A tryptophan sits on a β-strand of our target, offering a broad aromatic face amid charged and polar neighbours. The target is an Hsp20/alpha crystallin family protein from Thiohalomonas denitrificans, and the site spans several strands, a helical stretch and an arginine-rich loop. The binder is a three-helix miniprotein of 92 residues.

Target sequence: MARHKEQFWLTRRMRVSAERRIQPLRWRPPTDIYRTGYGWMVKFELAGVEEEAVQVLLQGHWLRLSGSRVDLECSKGAEPHTLEITYSHFERTVELPIEAEGARLETEYRCGMFLVHIIEEGTTS

Starting binder: HKNLTEEEVKDLIADYANEMTDYFEEAMETDDKKEKKEALEKALEAGKELKELLELFKDMKPEKQADRDSADNLMFDALVMMDIIIEELKKL

Predicted structure:
Amino acid sequence: MARHKEQFWLTRRMRVSAERRIQPLRWRPPTDIYRTGYGWMVKFELAGVEEEAVQVLLQGHWLRLSGSRVDLECSKGAEPHTLEITYSHFERTVELPIEAEGARLETEYRCGMFLVHIIEEGTTS
Amino acid sequence: HKNLTEEEVKDLIADYANEMTDYFEEAMETDDKKEKKEALEKALEAGKELKELLELFKDMKPEKQADRDSADNLMFDALVMMDIIIEELKKL
């Protein structure tokens, strides 16, 4: 049952992407990719995101990070004047230069930066 | 075709993504093992073509960030769907 729901969402995602529709209301975390002695390190700018709310998936050459950033409560009676900060769901898929399938993932969140360590088996510094 | 434009490649990508999805949905809607296998095999073949086109598109270094993001998103989803197809074929 859960698998059937995931397959339904996957087909919907494929069709939306195929139609080249604009994806509204998603923010796009800036991302850096580093080659390291153990493999790769990918750094995402995710200030204001709860670490536990971040999902990390690795598929072939691609790493997908997703989650949500919940807006802080405003003072009672505050009215919007100028709004630039993006909230709600985010999803960022990045291509790694070399396949990392089978690698082990370790994550850390520090100072608003979410780091994904991709550790290749048998790789030495 | 080595002279395809970015827009022509995007159109082909859309065609194969829809074909892959059509056959995948057909496979998931039937209980007949022969029909399911045939649909899964066609979905897998369309997925392989889609993957190649997405690689070609990325090699063209499209200028628009939205196009690059969409290609990465579609590649990820296509690879996930291919893994599901392969696992379903093993059950048959």

Every structure here is modelled, and each reported effect is computed from the modelled interface rather than measured.

At the start, the binder's helix 3 lies across the site, with Phe76 beside that tryptophan, target Trp62, and Asp77 between target Arg13 and Arg64. Helix 1 follows the target's helical stretch. Each round makes several substitutions in the baseline, the best binder so far, so their effects are hard to separate.

## Round 1

Q: Are Glu7Lys, Met28Ser, Gln65Ala and Ile84His together beneficial, detrimental or neutral?

A: Detrimental, the prediction says, so the baseline stays. The variant has no reliable placement, leaving only the old contacts as clues. Glu7 forms a salt bridge with target Arg20, which lysine would be expected to repel. Gln65 hydrogen-bonds to target Arg28, which alanine's side chain cannot do. Ile84 rests against target Gln7, and Met28 grazes it.

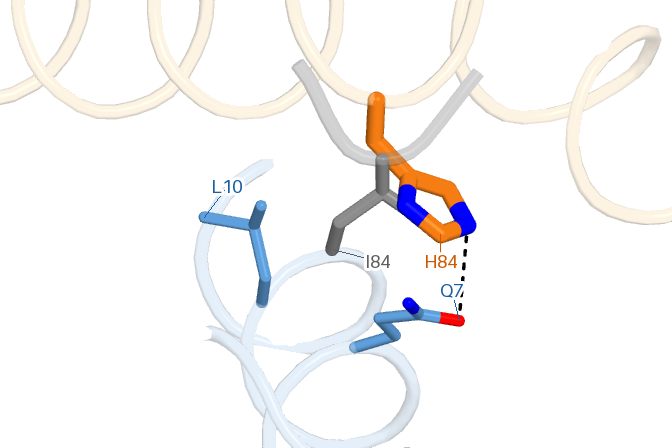
Ile84His near target Gln7 and Leu10, with the old side chain gray, the new one orange and target residues blue. Each close-up shows one of several predicted models, with close polar atoms joined by dashes; some don't hold up in repeat predictions, and the text doesn't count them.

## Round 2

Q: Do Lys58Arg, Ala78Ser and Met82Lys make a better binder?

A: Yes, a better one is predicted, and it becomes the baseline. On helix 2, Arg58 keeps lysine's salt bridge to target Glu95. Ser78 settles against target Met14, which alanine only brushes, while position 82 has no lasting contact either way. Binder Asp72 gives up a hydrogen bond to target Trp62 but escapes the like charge of Glu95, and binder Leu79 gains a backbone hydrogen bond with target Gln59. Less repulsion and a closer fit may both help.

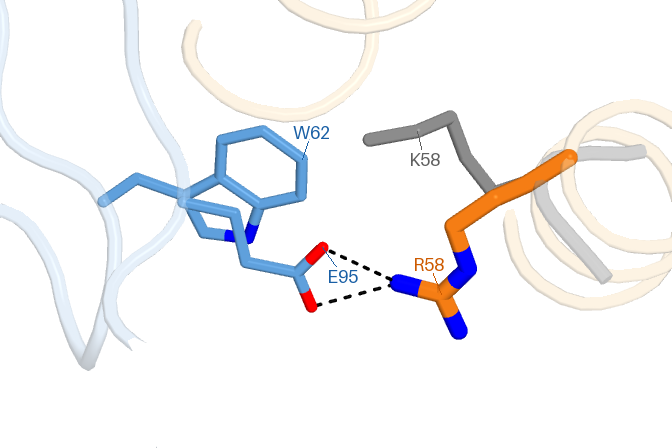
Lys58Arg with target Trp62 and Glu95.

## Round 3

Q: Will Lys10Val, Ser70Gly and Asn73Ser let the binder engage the target more strongly?

A: Yes, more strongly in the model, and all three carry forward. Lys10 holds a positive charge near target Arg20, whereas valine nestles against target Arg21 and Ile22. Ser73 keeps asparagine's backbone hydrogen bond with target Arg64 and trades a bond to Thr93 for bonds to Arg13, Arg64 and Glu91. A small hydroxyl seems to suit this charged cluster.

Gly70 only skims target Ile22, where serine made firmer contact, and binder Phe57 now meets that residue. The binder's salt bridges to target Arg20 disappear, with Asp11 switching to Arg21.

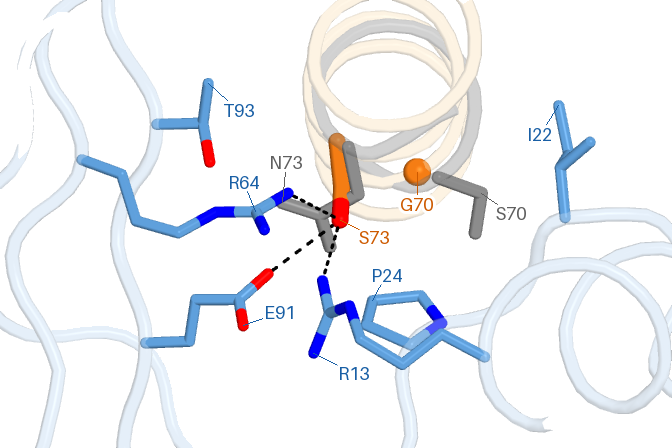
Asn73Ser and Ser70Gly with target Arg13, Ile22, Pro24, Arg64, Glu91 and Thr93.

## Round 4

Q: Say we introduce Glu7Phe, Phe24Leu and Asp77His. Gain, loss or no real change?

A: A large predicted loss, with no trustworthy pose. Asp77 bridges target Arg13 and Arg64, and histidine lacks its negative charge, making this a plausible culprit. Leucine also removes the ring that Phe24 lays against target Gln7 and Thr11. Glu7 has little to lose, just a passing touch on target Arg21.

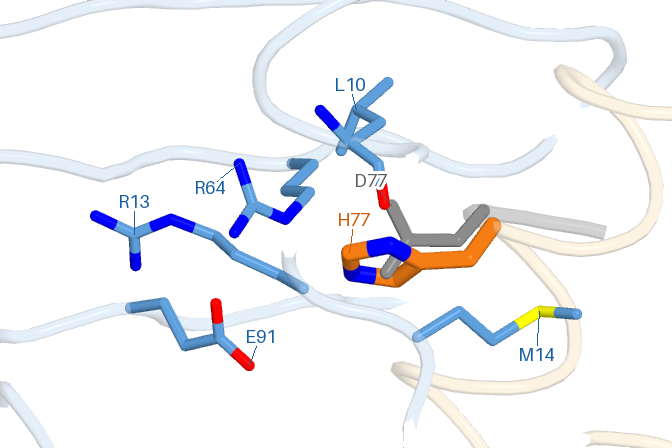
Asp77His with target Leu10, Arg13, Met14, Arg64 and Glu91.

## Round 5

Q: Which label fits Phe24His, Glu25Leu and Gln65Ala: beneficial, detrimental or neutral?

A: Detrimental, as computed. His24 still reaches target Gln7 but loses Thr11. Leu25 keeps its contact with target Thr11 but cannot replace glutamate's salt bridge to Arg15, and Ala65 loses the hydrogen bond to target Arg28. Binder Thr21 picks up a hydrogen bond to target Arg15, apparently too little compensation.

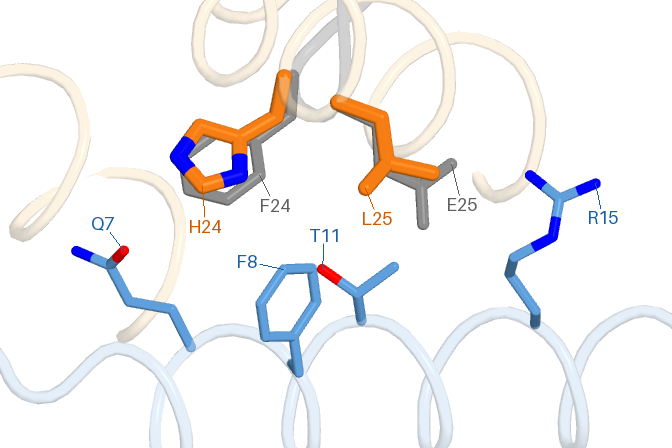
Phe24His and Glu25Leu with target Gln7, Phe8, Thr11 and Arg15.

## Round 6

Q: Is the version with Asn18Asp, Asp72Met, Ser73Trp and Asp77Met a better binder than the baseline?

A: No, it is predicted to be far poorer, and cannot be placed with confidence. Tryptophan puts a bulky ring where Ser73 bonds to target Arg13, Arg64 and Glu91, while methionine removes Asp77's charge from the same arginines. Crowding and lost pairing are likely causes. Asp72's fit against target Trp62 and Thr93 may also suffer; Asn18 only brushes the target.

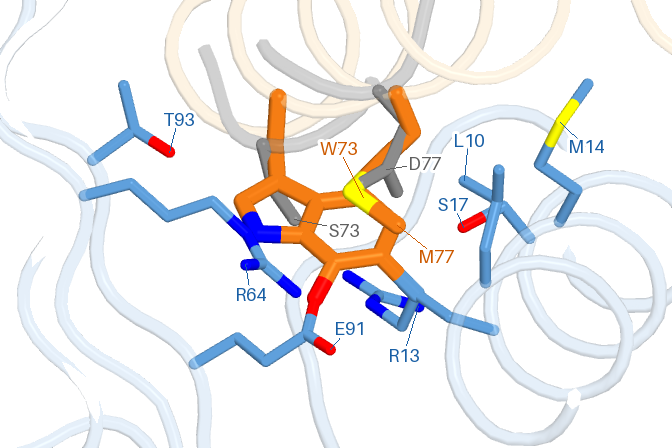
Ser73Trp and Asp77Met with target residues including Arg13, Arg64 and Glu91.

## Round 7

Q: Do Val10Lys, Leu53Tyr and Val80Thr strengthen engagement?

A: No, the modelled binding is weaker. Lys10 loses valine's contact with target Ile22 and brings a positive charge up to Arg21, which probably hurts. Thr80 keeps target Leu10 but lets go of Gln59, and binder Arg58 slips off target Trp62. Neither residue at position 53 touches the target consistently.

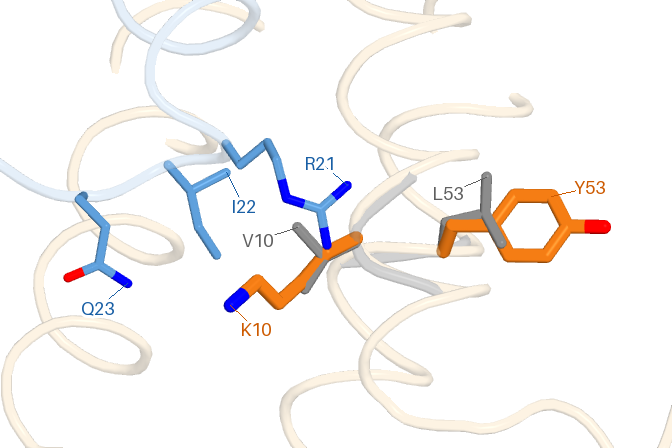
Val10Lys and Leu53Tyr with target Arg21, Ile22 and Gln23.

## Round 8

Q: Suppose we make Asn3Gly, Glu7Ala, Ala66Ser and Val80Thr. Gain, loss or no real change?

A: A predicted gain, and this is the new baseline. Ser66 retains alanine's contact with target Pro24 and adds a hydrogen bond to Gln23. Thr80 stays against target Leu10 and this time hydrogen-bonds to Gln59. Gly3 and Ala7 make no lasting contacts.

Both hydroxyls add a polar bond with little or no extra bulk, a reasonable explanation. Yet Val80Thr also appears in round 7, without that bond, so its value may depend on its company.

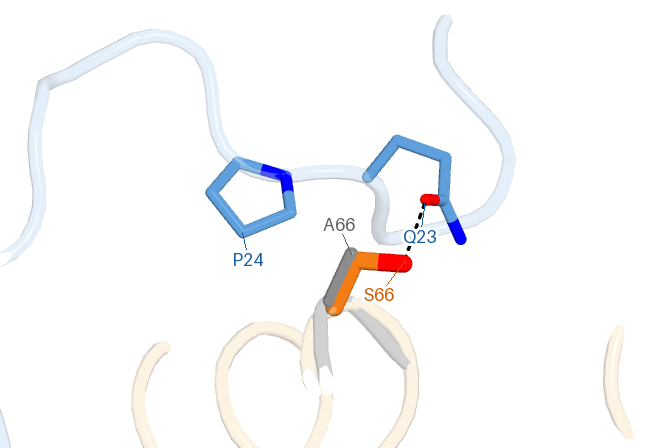
Ala66Ser with target Gln23 and Pro24.

## Round 9

Q: Beneficial, detrimental or neutral: Thr21Ile, Asp67Tyr, Asp72Lys and Thr80Ile?

A: Strongly detrimental in the model. Ile21 adds target Met14 to threonine's contacts, and Tyr67 leans on target Ile22 and Gln23. But Asp67's hydrogen bond to target Gln23 goes, as does Thr80's to target Gln59. Lys72 keeps aspartate's neighbours, target Trp62 and Thr93, with the opposite charge. Extra hydrophobic contact seems a poor exchange for those polar bonds.

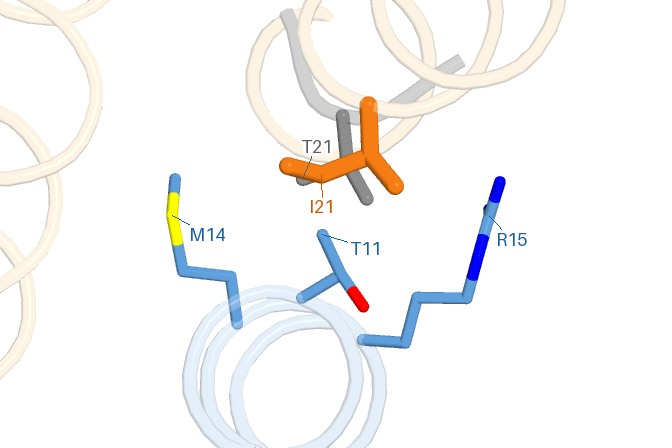
Thr21Ile with target Thr11, Met14 and Arg15.

## Round 10

Q: Would Ile13Phe, Ser66Arg and Asp77Leu give us a better binder?

A: No, a much poorer one is predicted. Leu77 fits against target Trp9, Leu10, Arg13 and Met14, but the salt bridges to Arg13 and Arg64 vanish, suggesting that filling the space is not enough. Arg66 loses serine's hold on target Gln23 and Pro24. Phe13 reaches target Arg20, while binder Val10 and Asp11 lose their contacts with that loop.

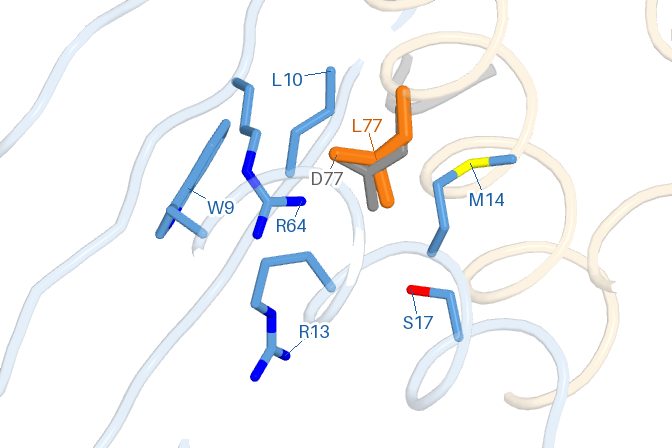
Asp77Leu with target residues including Trp9, Arg13 and Arg64.

## Round 11

Q: Will the binder hold on more tightly with Gly70Pro, Leu74Gln and Glu87Arg?

A: No, far less tightly, by prediction. Gln74 only grazes target Met14, a hydrophobic partner for leucine, and Arg87 forfeits glutamate's salt bridge to target Arg3. Pro70 makes contact with target Ile22 and Gln23, but proline can distort a helix. That might explain why nearby Gln65 and Ser66 lose their hydrogen bonds to the target.

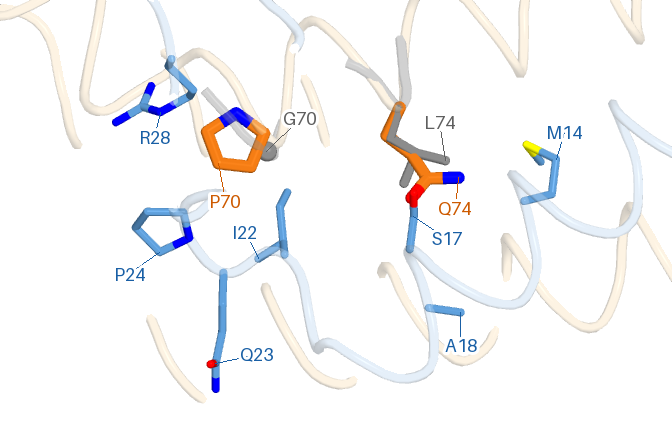
Leu74Gln and Gly70Pro with target residues including Met14, Ile22 and Gln23.

## Round 12

Q: Say we build in Val10Leu, Gln65Glu, Ser66Glu and Met75Leu. Gain, loss or no real change?

A: A large computed loss. Glu65 turns a hydrogen bond with target Arg28 into a salt bridge, but Glu66 loses serine's bond to target Gln23. Leu10 keeps target Ile22 and drops Arg21, while Leu75 meets target Trp62 as methionine does. These modest changes don't fully explain the size of the drop.

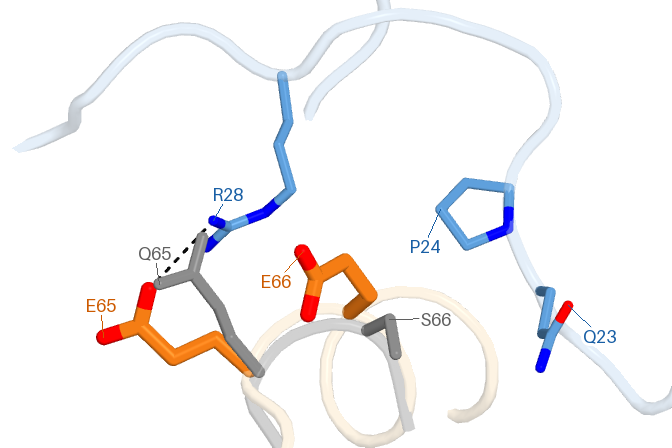
Ser66Glu and Gln65Glu with target Gln23, Pro24 and Arg28.

## Round 13

Q: How should we label Phe57Trp, Asp72Arg and Phe76Asn: beneficial, detrimental or neutral?

A: Severely detrimental, the model suggests, and no dependable pose emerges. Phe76 spreads across target Leu57, Leu58, Gln59, Trp62, Arg64 and Thr93, a surface that small, polar asparagine is unlikely to cover. Arg72 reverses a charge beside target Trp62, and Trp57 enlarges the ring facing target Ile22, so the blame may be shared.

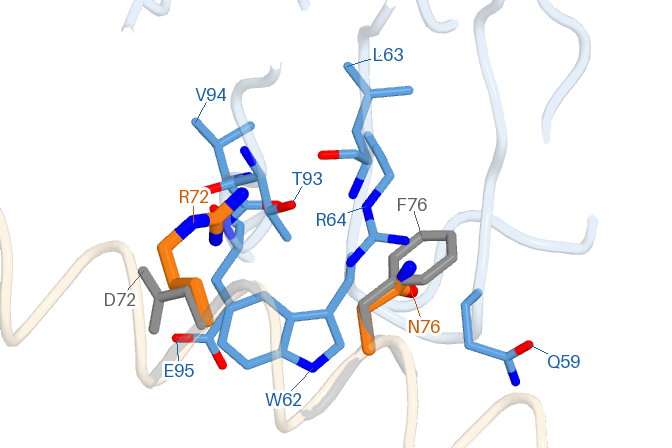
Phe76Asn and Asp72Arg, laid onto the earlier design's pose, with target residues including Gln59, Trp62, Arg64 and Thr93.

## Round 14

Q: Does a binder with Asp67Glu, Ser73Gly and Asp83Leu beat the baseline?

A: No, it is predicted to be much poorer. Gly73 keeps the backbone hydrogen bond with target Arg64 but loses serine's other bonds to Arg13, Arg64 and Glu91, so smallness alone seems insufficient. Leu83 gives up the bond to target Gln59. Even Glu67, just one carbon longer than aspartate, misses the bond to target Gln23.

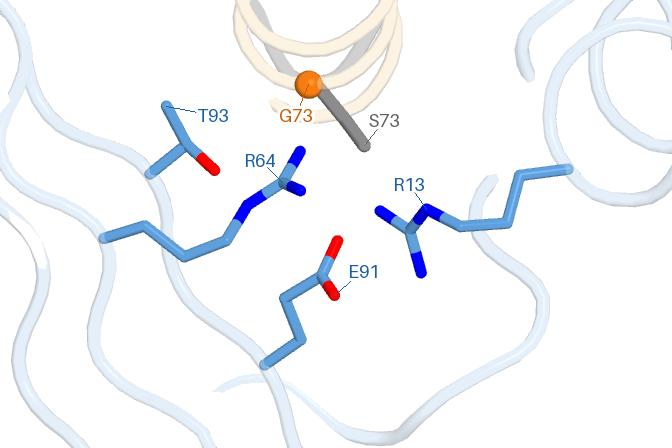
Ser73Gly with target Arg13, Arg64, Glu91 and Thr93.

## Round 15

Q: Will Glu25Trp, Gln65Trp, Asp69Glu and Ile84Thr make the binder engage more strongly?

A: No, much less strongly in the prediction. The tryptophans find surfaces, Trp25 on target Phe8 and Thr11, and Trp65 on target Arg28, but sacrifice the Arg15 salt bridge and the Arg28 hydrogen bond. Glu69 moves its salt bridge from target Arg28 to Arg92 and bonds to the Thr93 backbone. Thr84 loses an already faint contact. Leaving target Arg15 and Arg28 with fewer polar partners may be the cost.

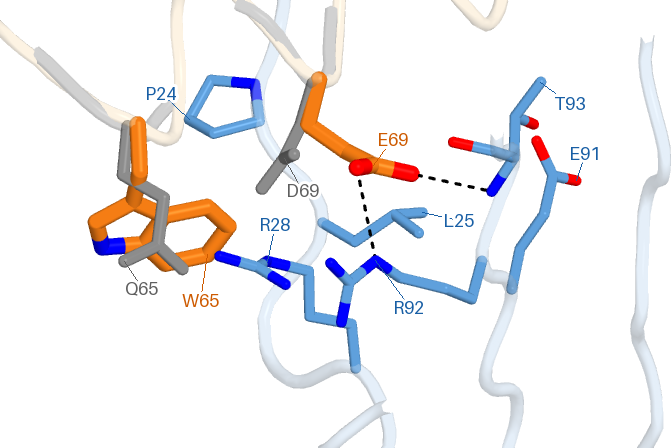
Asp69Glu and Gln65Trp with target residues including Arg28, Arg92 and Thr93.

## Round 16

Q: Suppose we try Asp67Tyr, Gly70Gln, Asp72Lys and Met75Phe. Gain, loss or no real change?

A: A large predicted loss, with the placement left uncertain. All four enlarge side chains on helix 3. Asp67 bonds to target Gln23, Gly70 skims target Ile22 and Pro24, and Asp72 and Met75 lie against target Trp62. Crowding is plausible, though Asp67Tyr and Asp72Lys do find room in round 9.

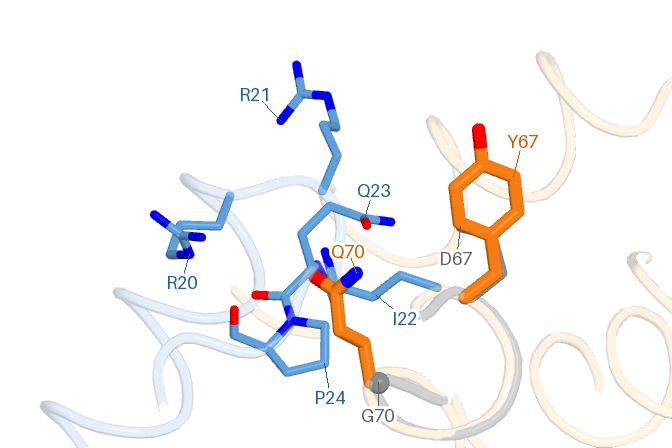
Asp67Tyr and Gly70Gln, laid onto the earlier design's pose, with the target loop from Arg20 to Pro24.

## Round 17

Q: Are Asp11Gln, Arg58Tyr and Glu87Gln beneficial, detrimental or neutral?

A: Detrimental, as modelled. Each removes a salt bridge. Gln11 keeps only a hydrogen bond to target Arg21, Gln87 loses target Arg3, and Tyr58 leaves target Glu95 to rest on Trp62. Binder Arg68 takes over the pairing with target Glu95, but that apparently falls short.

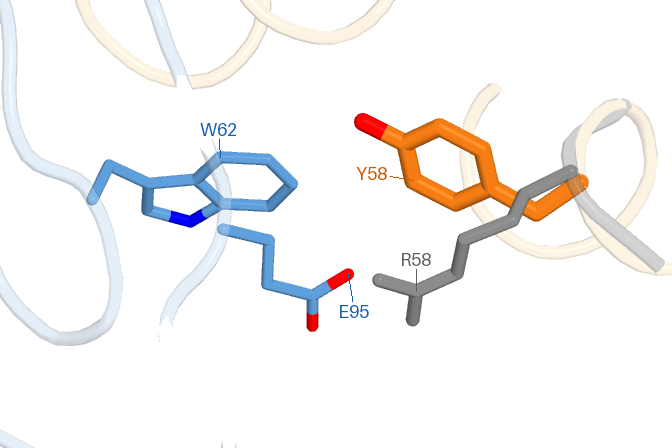
Arg58Tyr with target Trp62 and Glu95.

## Round 18

Q: Is the Asp11Glu, Glu25Ile, Lys64Asp and Glu88Ile version a better binder?

A: No, it is predicted to be poorer. Glu11 preserves the salt bridge to target Arg21, and positions 64 and 88 have at most glancing contacts before or after. Ile25 keeps target Thr11 but loses the Arg15 salt bridge, a likely cost that echoes rounds 5 and 15. Binder Ser66 also loses its bond to target Gln23.

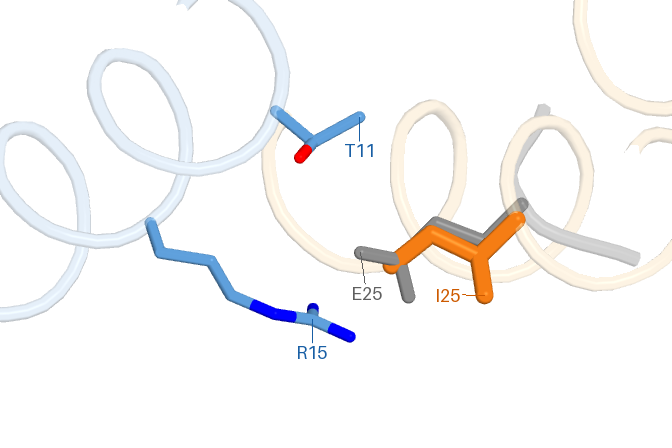
Glu25Ile with target Thr11 and Arg15.

## What the target wants

The best design is the baseline from round 8, which also carries the substitutions of rounds 2 and 3. Its modelled interface is confident, and it is predicted to bind far better than the start.

Final binder: HKGLTEAEVVDLIADYANEMTDYFEEAMETDDKKEKKEALEKALEAGKELKELLELFRDMKPEKQSDRDGADSLMFDSLTMKDIIIEELKKL

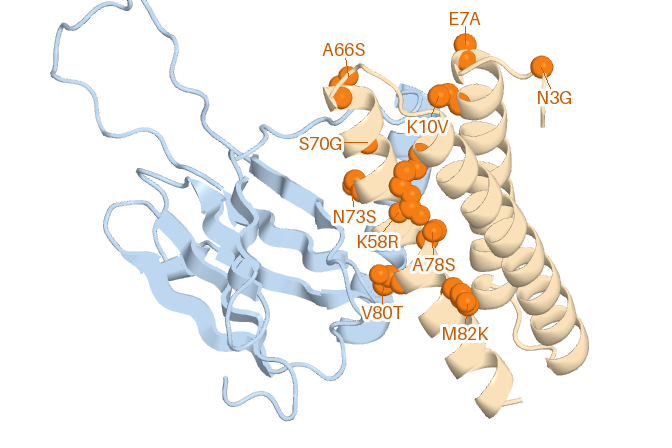
The whole final complex, with the target pale blue, the binder pale orange and side chains that differ from the start as orange spheres.

Because substitutions come in groups, these preferences are inferences. The predictions favor an interface centred on helix 3, with aromatic Phe76 on the strands by target Trp62, acidic Asp77 between target Arg13 and Arg64, and Ser73's small hydroxyl bonding into the same cluster. Hydrophobic Leu74, Met75 and Met81 cover target Met14, Trp62 and Leu10, while Val10, Phe24 and Phe57 add nonpolar contacts from the other helices.

Around that centre, they favor matched charges: binder Asp11 with target Arg21, Asp22 and Glu25 with Arg15, Asp69 with Arg28, Glu87 with Arg3, and Arg58 with Glu95. Target glutamines suit short polar partners, binder Ser66 and Asp67 for Gln23, and Thr80 and Asp83 for Gln59. Binder Gln65 adds a hydrogen bond to target Arg28.

The predictions disfavor designs with lysine at binder position 10, bulk at 66, 70 or 73, or a replacement for Asp72, Phe76 or Asp77. Above all, they advise against trading an existing salt bridge or hydrogen bond for more hydrophobic contact.